Q: The target is a MafI family immunity protein from an unclassified Streptomyces, possibly a single domain of it: MTVRLWNQTCDHLDAARAQLTGLPDIDLSATMEFLEHNELGLAFDCLVDLGDDLDLPLSFWQHLDRAAREMRLYSDALHKPHLTAADFCRHQLSAASERE

The starting nanobody, numbered sequentially, is: EVQLVESGGGLVQPGGSLRLSCAASGRTSIIYATGWFRQAPGQEREFVALIRKDRSRTDYSDSAKGRFTISRDNAKNTVYLQMNSLKPEDTGVYFCAAKIRKISEFAYWGQGTQVTVSS

Structure prediction before any mutation:
Amino acid sequence: MTVRLWNQTCDHLDAARAQLTGLPDIDLSATMEFLEHNELGLAFDCLVDLGDDLDLPLSFWQHLDRAAREMRLYSDALHKPHLTAADFCRHQLSAASERE
Amino acid sequence: EVQLVESGGGLVQPGGSLRLSCAASGRTSIIYATGWFRQAPGQEREFVALIRKDRSRTDYSDSAKGRFTISRDNAKNTVYLQMNSLKPEDTGVYFCAAKIRKISEFAYWGQGTQVTVSS
């Protein structure tokens, strides 16, 4: 049994993931594996990719935004591989805010 | 961490059919999409078809549309390319490839399987 220390970033990613649970034809196996292994940047990327095709509520993108800010995905050069997903998340957050 | 192995290539006459298989092993849960590429001698590698793991969306090159069908068997971690109405222009080495994100390069590649369409 692997014990993982929860932090605020994991909570936000898991909250976003939970909003996809039970939706038809959504495969969460990559997200779950990345969360299990504390690969939080990749879990973020997967959630953004899954959310791309869906009309999700503001709260989904708010959780991803909080996680991205905590992991410094918007500005930190060490997290450069996540910039495309982070940029998409920021755009989706803005669009969702205007709807709600 | 992902290994891909192609099979099903061979020699076939024009108008014939082949089914290629791409068996994935290792850390297969992380795959976002699997695709097929081909390379004829002296040519650059070109995209043929792609299937997303999530919602099984497919994309095809113009040359593949209407003749080729990509599909998945999740239980076997295997992706197939059914190739019908084969032409000499389809001759080449067919590579299976996988990526872990929507906007990324294909990170994992098989060794390729030869397809020859000849009279």
């Amino acid at each position: 049994m692997t014990v993982r220390l929860w932090n605020q970033t994991c909570d936000h990613l898991d909250a976003a993931r939970a909003q996809l649970t039970g939706l038809p034809d959504i495969d969460l196996s990559a997200t779950m594996e990345f969360l299990e292994h504390n690969e939080l940047g990749l879990a973020f990327d997967c959630l953004v990719d899954l959310g791309d095709d869906l009309d999700l509520p503001l709260s989904f993108w708010q959780h991803l935004d909080r996680a991205a800010r905590e992991m410094r995905l918007y500005s930190d050069a060490l997290h450069k591989p996540h910039l495309t997903a982070a940029d998409f998340c920021r755009h989706q957050l803005s669009a969702a805010s205007e709807r709600e | 961490e992902v290994q891909l192995v192609e099979s099903g290539g061979g020699l076939v006459q024009p108008g014939g059919s082949l089914r290629l298989s791409c068996a994935a092993s290792g850390r297969t849960s992380i795959i976002y999409a699997t695709g097929w590429f081909r390379q004829a001698p002296g040519q650059e590698r070109e995209f043929v078809a792609l299937i997303r793991k999530d919602r099984s969306r497919t994309d095809y090159s113009d040359s593949a549309k209407g003749r080729f069908t990509i599909s998945r068997d999740n239980a076997k971690n295997t992706v197939y390319l059914q190739m019908n109405s084969l032409k000499p222009e389809d001759t080449g080495v067919y590579f299976c490839a996988a990526k872990i994100r929507k906007i990324s390069e294909f990170a994992y590649w098989g060794q390729g399987t030869q397809v020859t369409v000849s009279s």

A: All structures and effects on binding here are a model's predictions, not measurements.

Q: Are the binder edits R27V, S29D and R101M favourable together? R27 forms salt bridges with target E33 and E39, S29 hydrogen-bonds to E33 and A30, and R101 pairs with D45.

A: No, they are predicted to be strongly unfavourable, and no reliable complex emerges. Removing two positive charges and adding a negative one probably suits this acidic surface poorly.

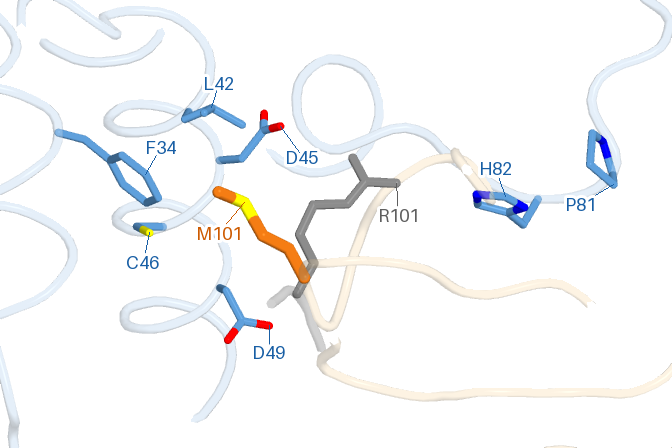
R101M near target D45 and P81, with the old side chain gray, the new one orange and target residues blue. Each close-up shows one of several predicted models, with close polar atoms joined by dashes; only those that persist from model to model count as bonds in the text.

Q: Should S29R go into affinity maturation? This CDR1 serine touches the target's own S29, A30 and E33.

A: It is optional; predicted binding is about the same, so the parent stays. Arginine pairs with target E33 and E36, but binder K53 and R57 lose their salt bridges, perhaps cancelling the gain.

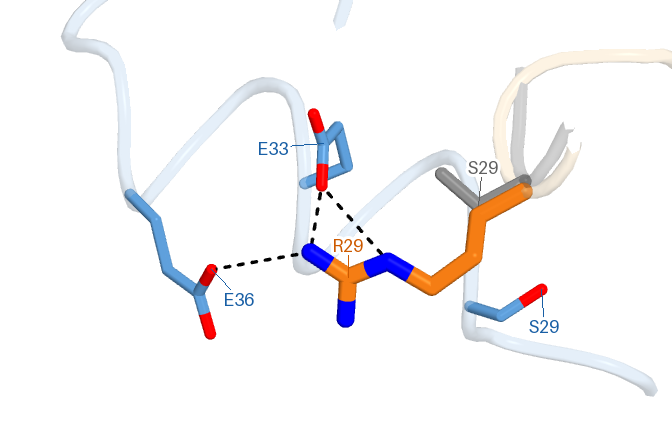
S29R with target S29, E33 and E36.

Q: Do R27Q, R52Y, R55E and I103L help or hurt? R27 pairs with target E33 and E39, R52 with D53, R55 lies along D25 and I26, and I103 touches T84.

A: They hurt badly in the prediction, leaving no credible pose. Trading three arginines for neutral or acidic residues plausibly weakens attraction to the target.

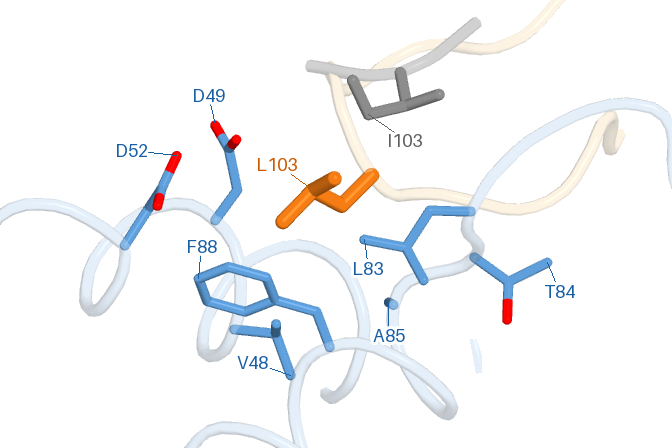
I103L near target T84 and F88.

Q: Say we engineer R27P, S29G and I30L into CDR1. All three original residues contact target E33, and I30 also meets F34. Gain, loss or no real change?

A: A large predicted loss, without a dependable pose. Proline and glycine may reshape the loop, and R27's charge is gone, but the effects can't be separated.

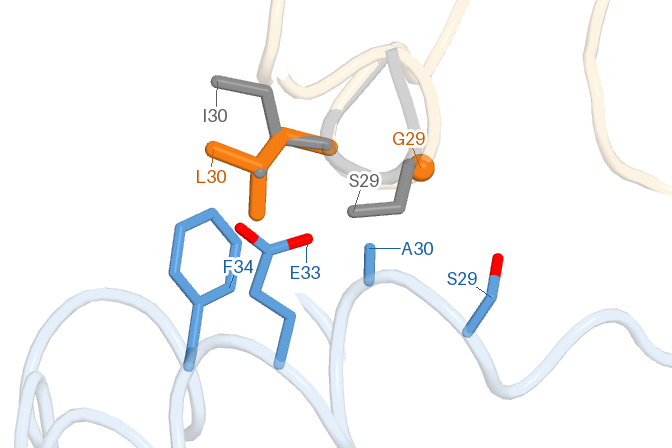
I30L and S29G overlaid on the parent's pose, near target E33 and F34.

Q: Does the K102S variant hold the target more tightly? This CDR3 lysine lies against target D49 and forms a salt bridge with D52.

A: Seemingly not; its modelled grip loosens drastically and no convincing pose remains. Serine is short and uncharged, so lysine's reach into these aspartates appears essential.

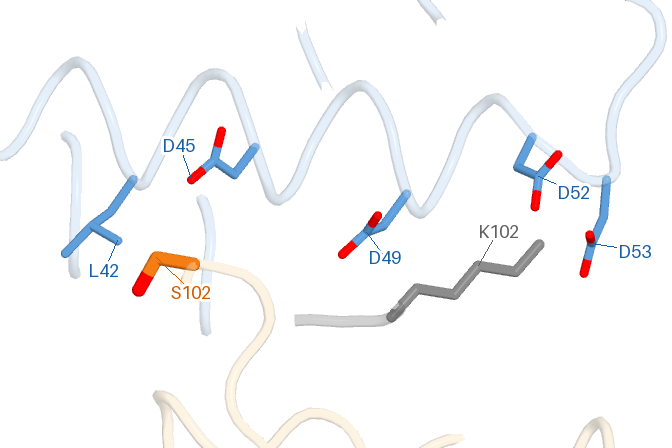
K102S overlaid on the parent's pose, near target D49, D52 and D53.

Q: Is R55I favourable? This CDR2 arginine rests on target D25 and I26, with a backbone hydrogen bond to D25.

A: Yes, it is predicted to be favourable and becomes the parent. Isoleucine lies against target D53, while binder Y32 gains contact with D49 and binder D54 now bonds backbone to backbone with D27. The arginine had no salt bridge to lose, and a compact side chain may let the loop settle better.

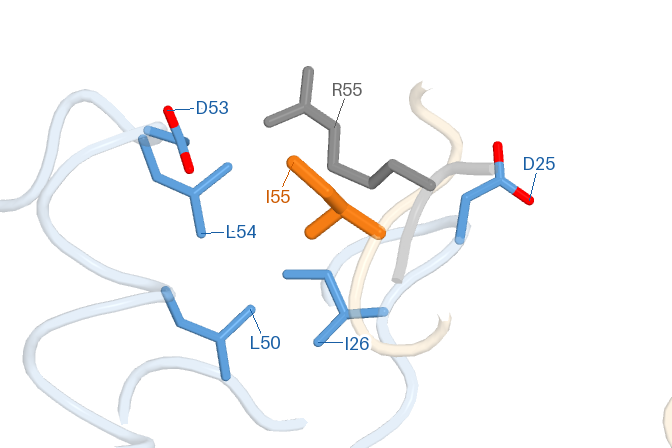
R55I among target D25, I26, L50 and D53.

Q: Should R27L, S29T and I103A go forward? R27 pairs with target E33 and E39, S29 bonds to E33 and A30, and I103 now touches F88.

A: No; they seem to undermine binding severely, with no trustworthy pose predicted. Lost salt bridges and a smaller hydrophobic side chain at 103 could both contribute.

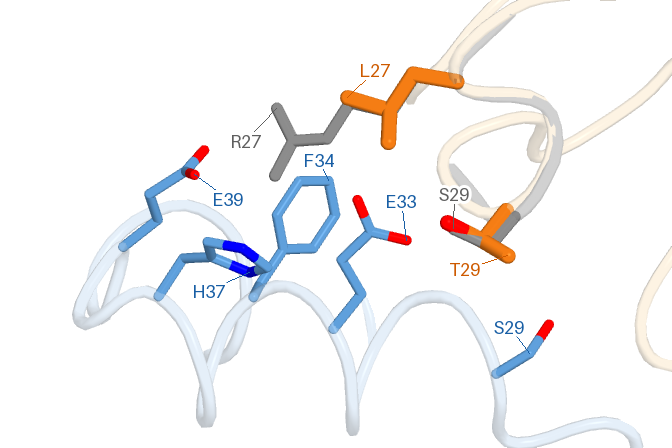
S29T and R27L overlaid on the parent's pose, near target E33 and E39.

Q: Does D54G help or hurt? Binder D54 sits against target L50 and shares a backbone hydrogen bond with D27.

A: It hurts greatly in the model. Glycine keeps the backbone bond but loses L50, and binder R27, K53 and K102 each lose a contact. The aspartate may help hold the loop's shape, even against an acidic target.

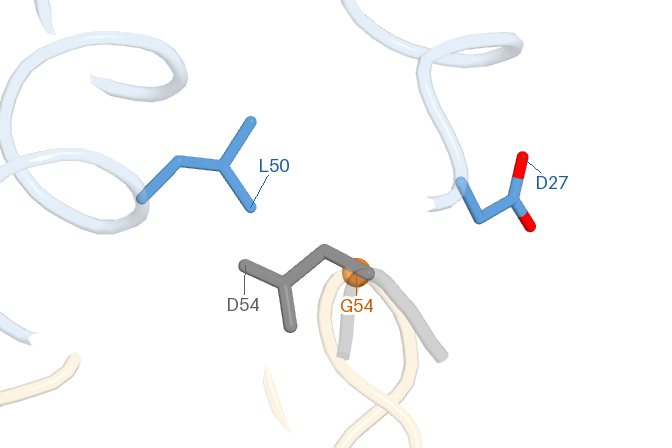
D54G with target D27 and L50.

Q: Suppose we make Y32Q, replacing the CDR1 ring that rests on target D49. Gain or loss?

A: A predicted loss. Glutamine only grazes target A30, F34 and C46, suggesting that an aromatic ring fills this space better.

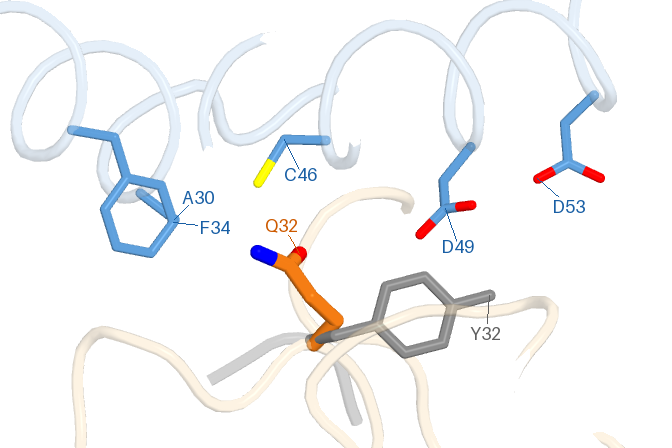
Y32Q near target A30, F34, C46 and D49.

Q: Does a variant with R27M, S29Y, I55R and R57H hold on more tightly? R27 pairs with target E33 and E39, S29 bonds to E33 and A30, I55 touches D53, and R57 pairs with D53.

A: Seemingly not; the predicted grip is far looser, with no reliable pose. Two salt-bridging arginines go and the helpful edit at 55 is reversed, so there are several suspects.

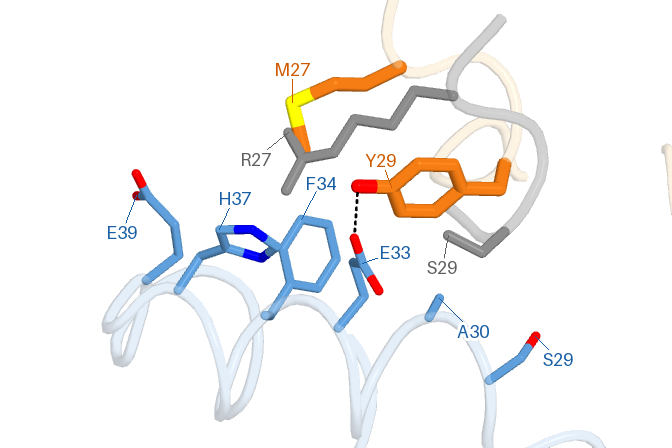
S29Y and R27M near target A30, E33 and E39.

Q: Are I30L, R52H and R57A favourable? I30 touches target F34, and both arginines form salt bridges with target D53.

A: No, they are computed to be very unfavourable, and no clear docking emerges. Losing both arginines at D53 is a likely cause, though I30L may contribute.

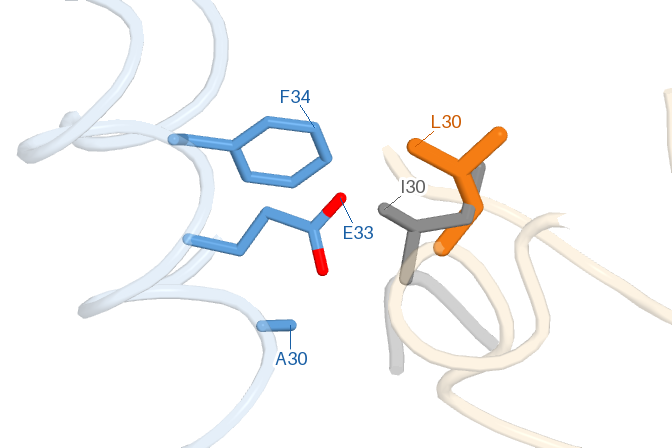
I30L overlaid on the parent's pose, near target A30, E33 and F34.

Q: Should K53S be included? This CDR2 lysine pairs with target D27 and hydrogen-bonds to target S29.

A: No; it is expected to undermine binding. Serine scarcely reaches D27, and the lost salt bridge probably goes uncompensated.

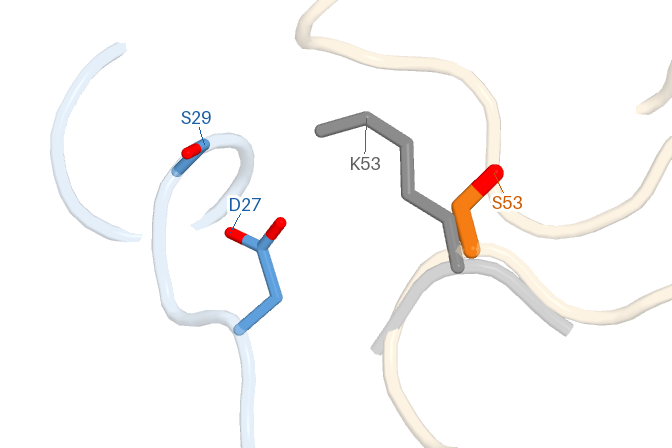
K53S with target D27 and S29.

Q: Do S29R, Y32F and K53H help or hurt? Binder S29 bonds to target E33 and A30, Y32 rests on D49, and K53 contacts target D27 and S29.

A: Together they help in the prediction, giving a new parent. R29 pairs with target E33 and E36, and F32 keeps the ring against D49. H53 hardly meets D27, but the binder's framework R72 takes over that salt bridge, which may explain why losing lysine is tolerated here. No single edit can take the credit.

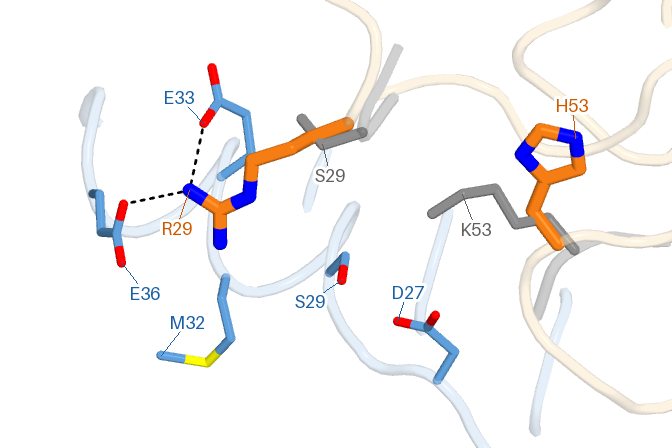
S29R and K53H near target D27, S29, E33 and E36.

Q: Say we add S56V, R101V, I103L and A107E. S56 touches target D25, R101 pairs with D45 and D49, I103 touches F88, and A107 has no stable contact. Gain or loss?

A: A predicted gain, and all four enter the parent. V56 stays on target D25, V101 lies against D45, L103 meets T84, and E107 still has no lasting contact. Binder I100 gains contact with F34, so better hydrophobic fit may outweigh the lost salt bridges.

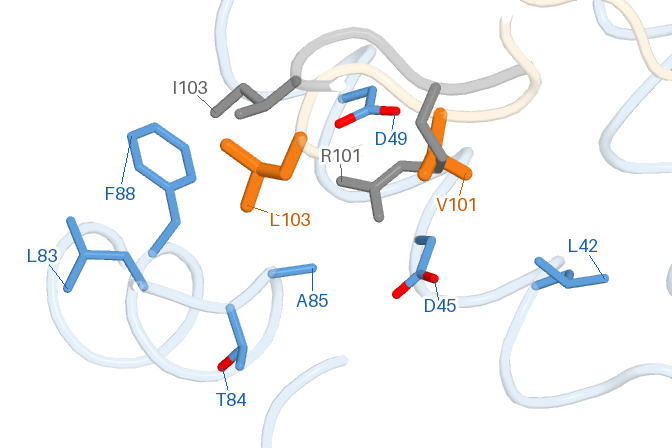
R101V and I103L near target D45, D49, T84 and F88.

Q: Do F32Y, I55R and L103F tighten the hold? F32 rests on target D49, I55 on D53 and L103 on T84.

A: Seemingly not; the modelled grip loosens. Y32 keeps D49, R55 pairs with target D53, and F103 spreads over T84, A85 and F88, while binder K102 loses its bridge to D53. R55 may compete with that lysine, but the contacts don't settle the cause.

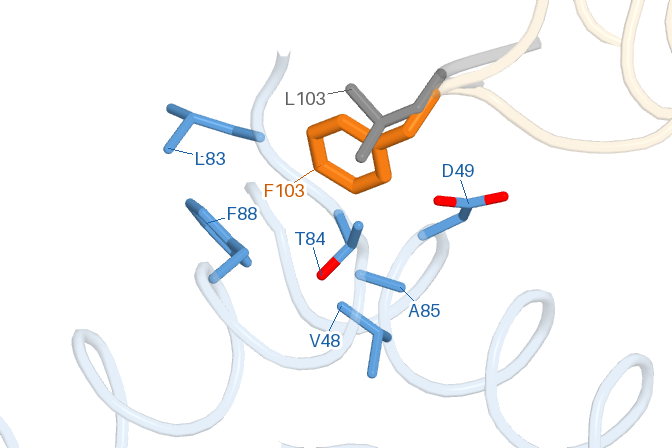
L103F near target T84, A85 and F88.

Q: Are R52E, D54L and K102S favourable? R52 pairs with target D53, D54 contacts D27 and L50, and K102 bridges D52 and D53.

A: No, they are predicted to be highly unfavourable, with no credible complex. K102S was already damaging alone, and glutamate at 52 probably repels target D53.

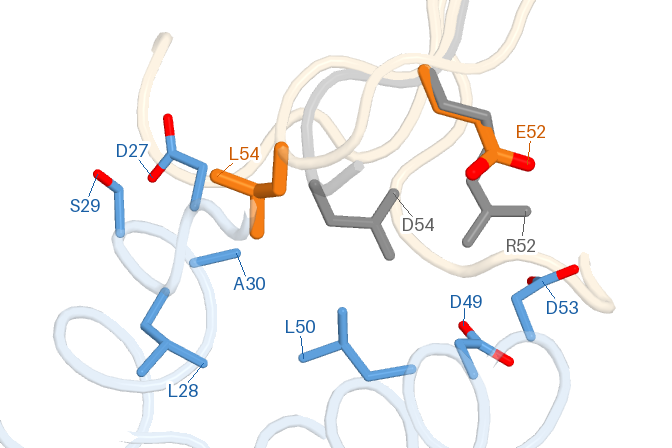
D54L and R52E overlaid on the parent's pose, near target D27, L50 and D53.

Q: Should F32G, D54L, I100T and V101W go forward? The current residues lie against target D49, L50, F34 and D45, respectively.

A: No; predicted binding suffers greatly and the pose is unresolved. Removing the ring at 32 may leave a gap, while tryptophan could crowd its neighbours.

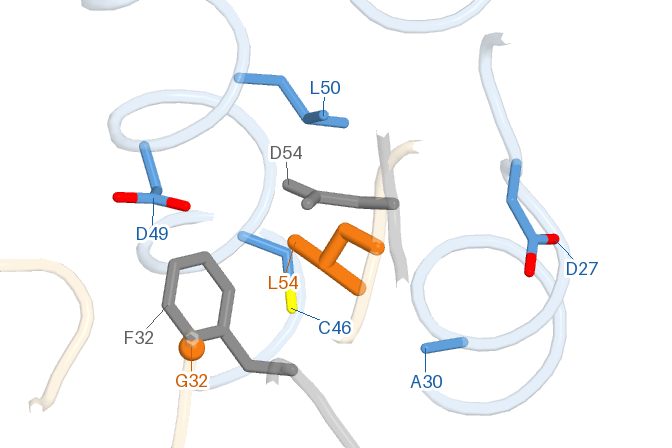
D54L and F32G near target D27, D49 and L50.

Q: Do H53F, D54L and K102S help or hurt? H53 just brushes target D27, D54 contacts D27 and L50, and K102 bridges D52 and D53.

A: They hurt severely in the model, with no dependable pose. K102S could account for that alone, so little is learned about the other two.

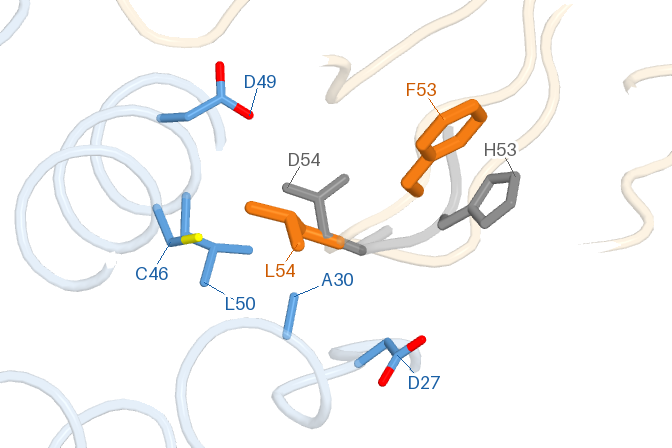
D54L and H53F near target D27, D49 and L50.

Q: Which design is best overall?

A: The parent from round 14, predicted to bind far better than the start and with a confidently modelled interface. It carries S29R, Y32F, K53H, R55I, S56V, R101V, I103L and A107E: EVQLVESGGGLVQPGGSLRLSCAASGRTRIIFATGWFRQAPGQEREFVALIRHDIVRTDYSDSAKGRFTISRDNAKNTVYLQMNSLKPEDTGVYFCAAKIVKLSEFEYWGQGTQVTVSS

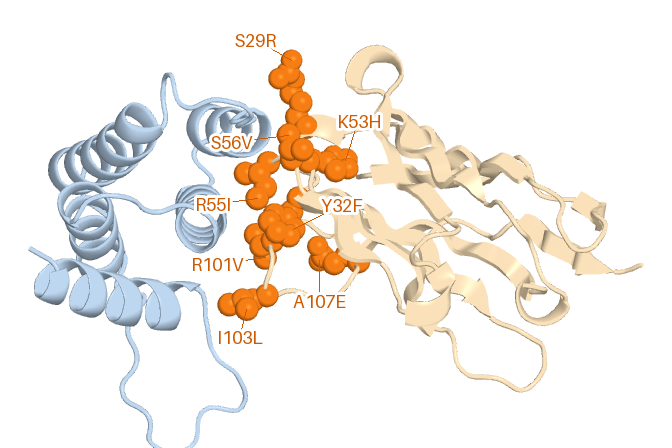
The final complex, with the target pale blue, the binder pale orange and changed side chains as orange spheres.

Q: What does this target want from a binder?

A: The predictions favor positive charges placed at its acidic clusters: binder K102 at target D52 and D53, R52 and R57 at D53, and R27 at E33 and E39. The evidence is clearest for K102, since those arginines were only replaced alongside other edits. Target D27 also seems to prefer a positive partner, such as binder K53 or R72.

Around these charges, the predictions favor an aromatic ring at binder 32 against target D49, aspartate at 54 by L50, and isoleucine at 55. The best design also sets binder I30 and I100 against target F34, and V56, V101 and L103 against D25, D45 and T84, though their individual worth is untested.

They argue against shrinking binder 32, 54 or 102, removing several salt bridges to the E33 and D53 clusters, or placing acidic residues opposite them. Extra positive charge is no guarantee either: arginine at 29 is neutral alone, and at 55 it fares worse than isoleucine.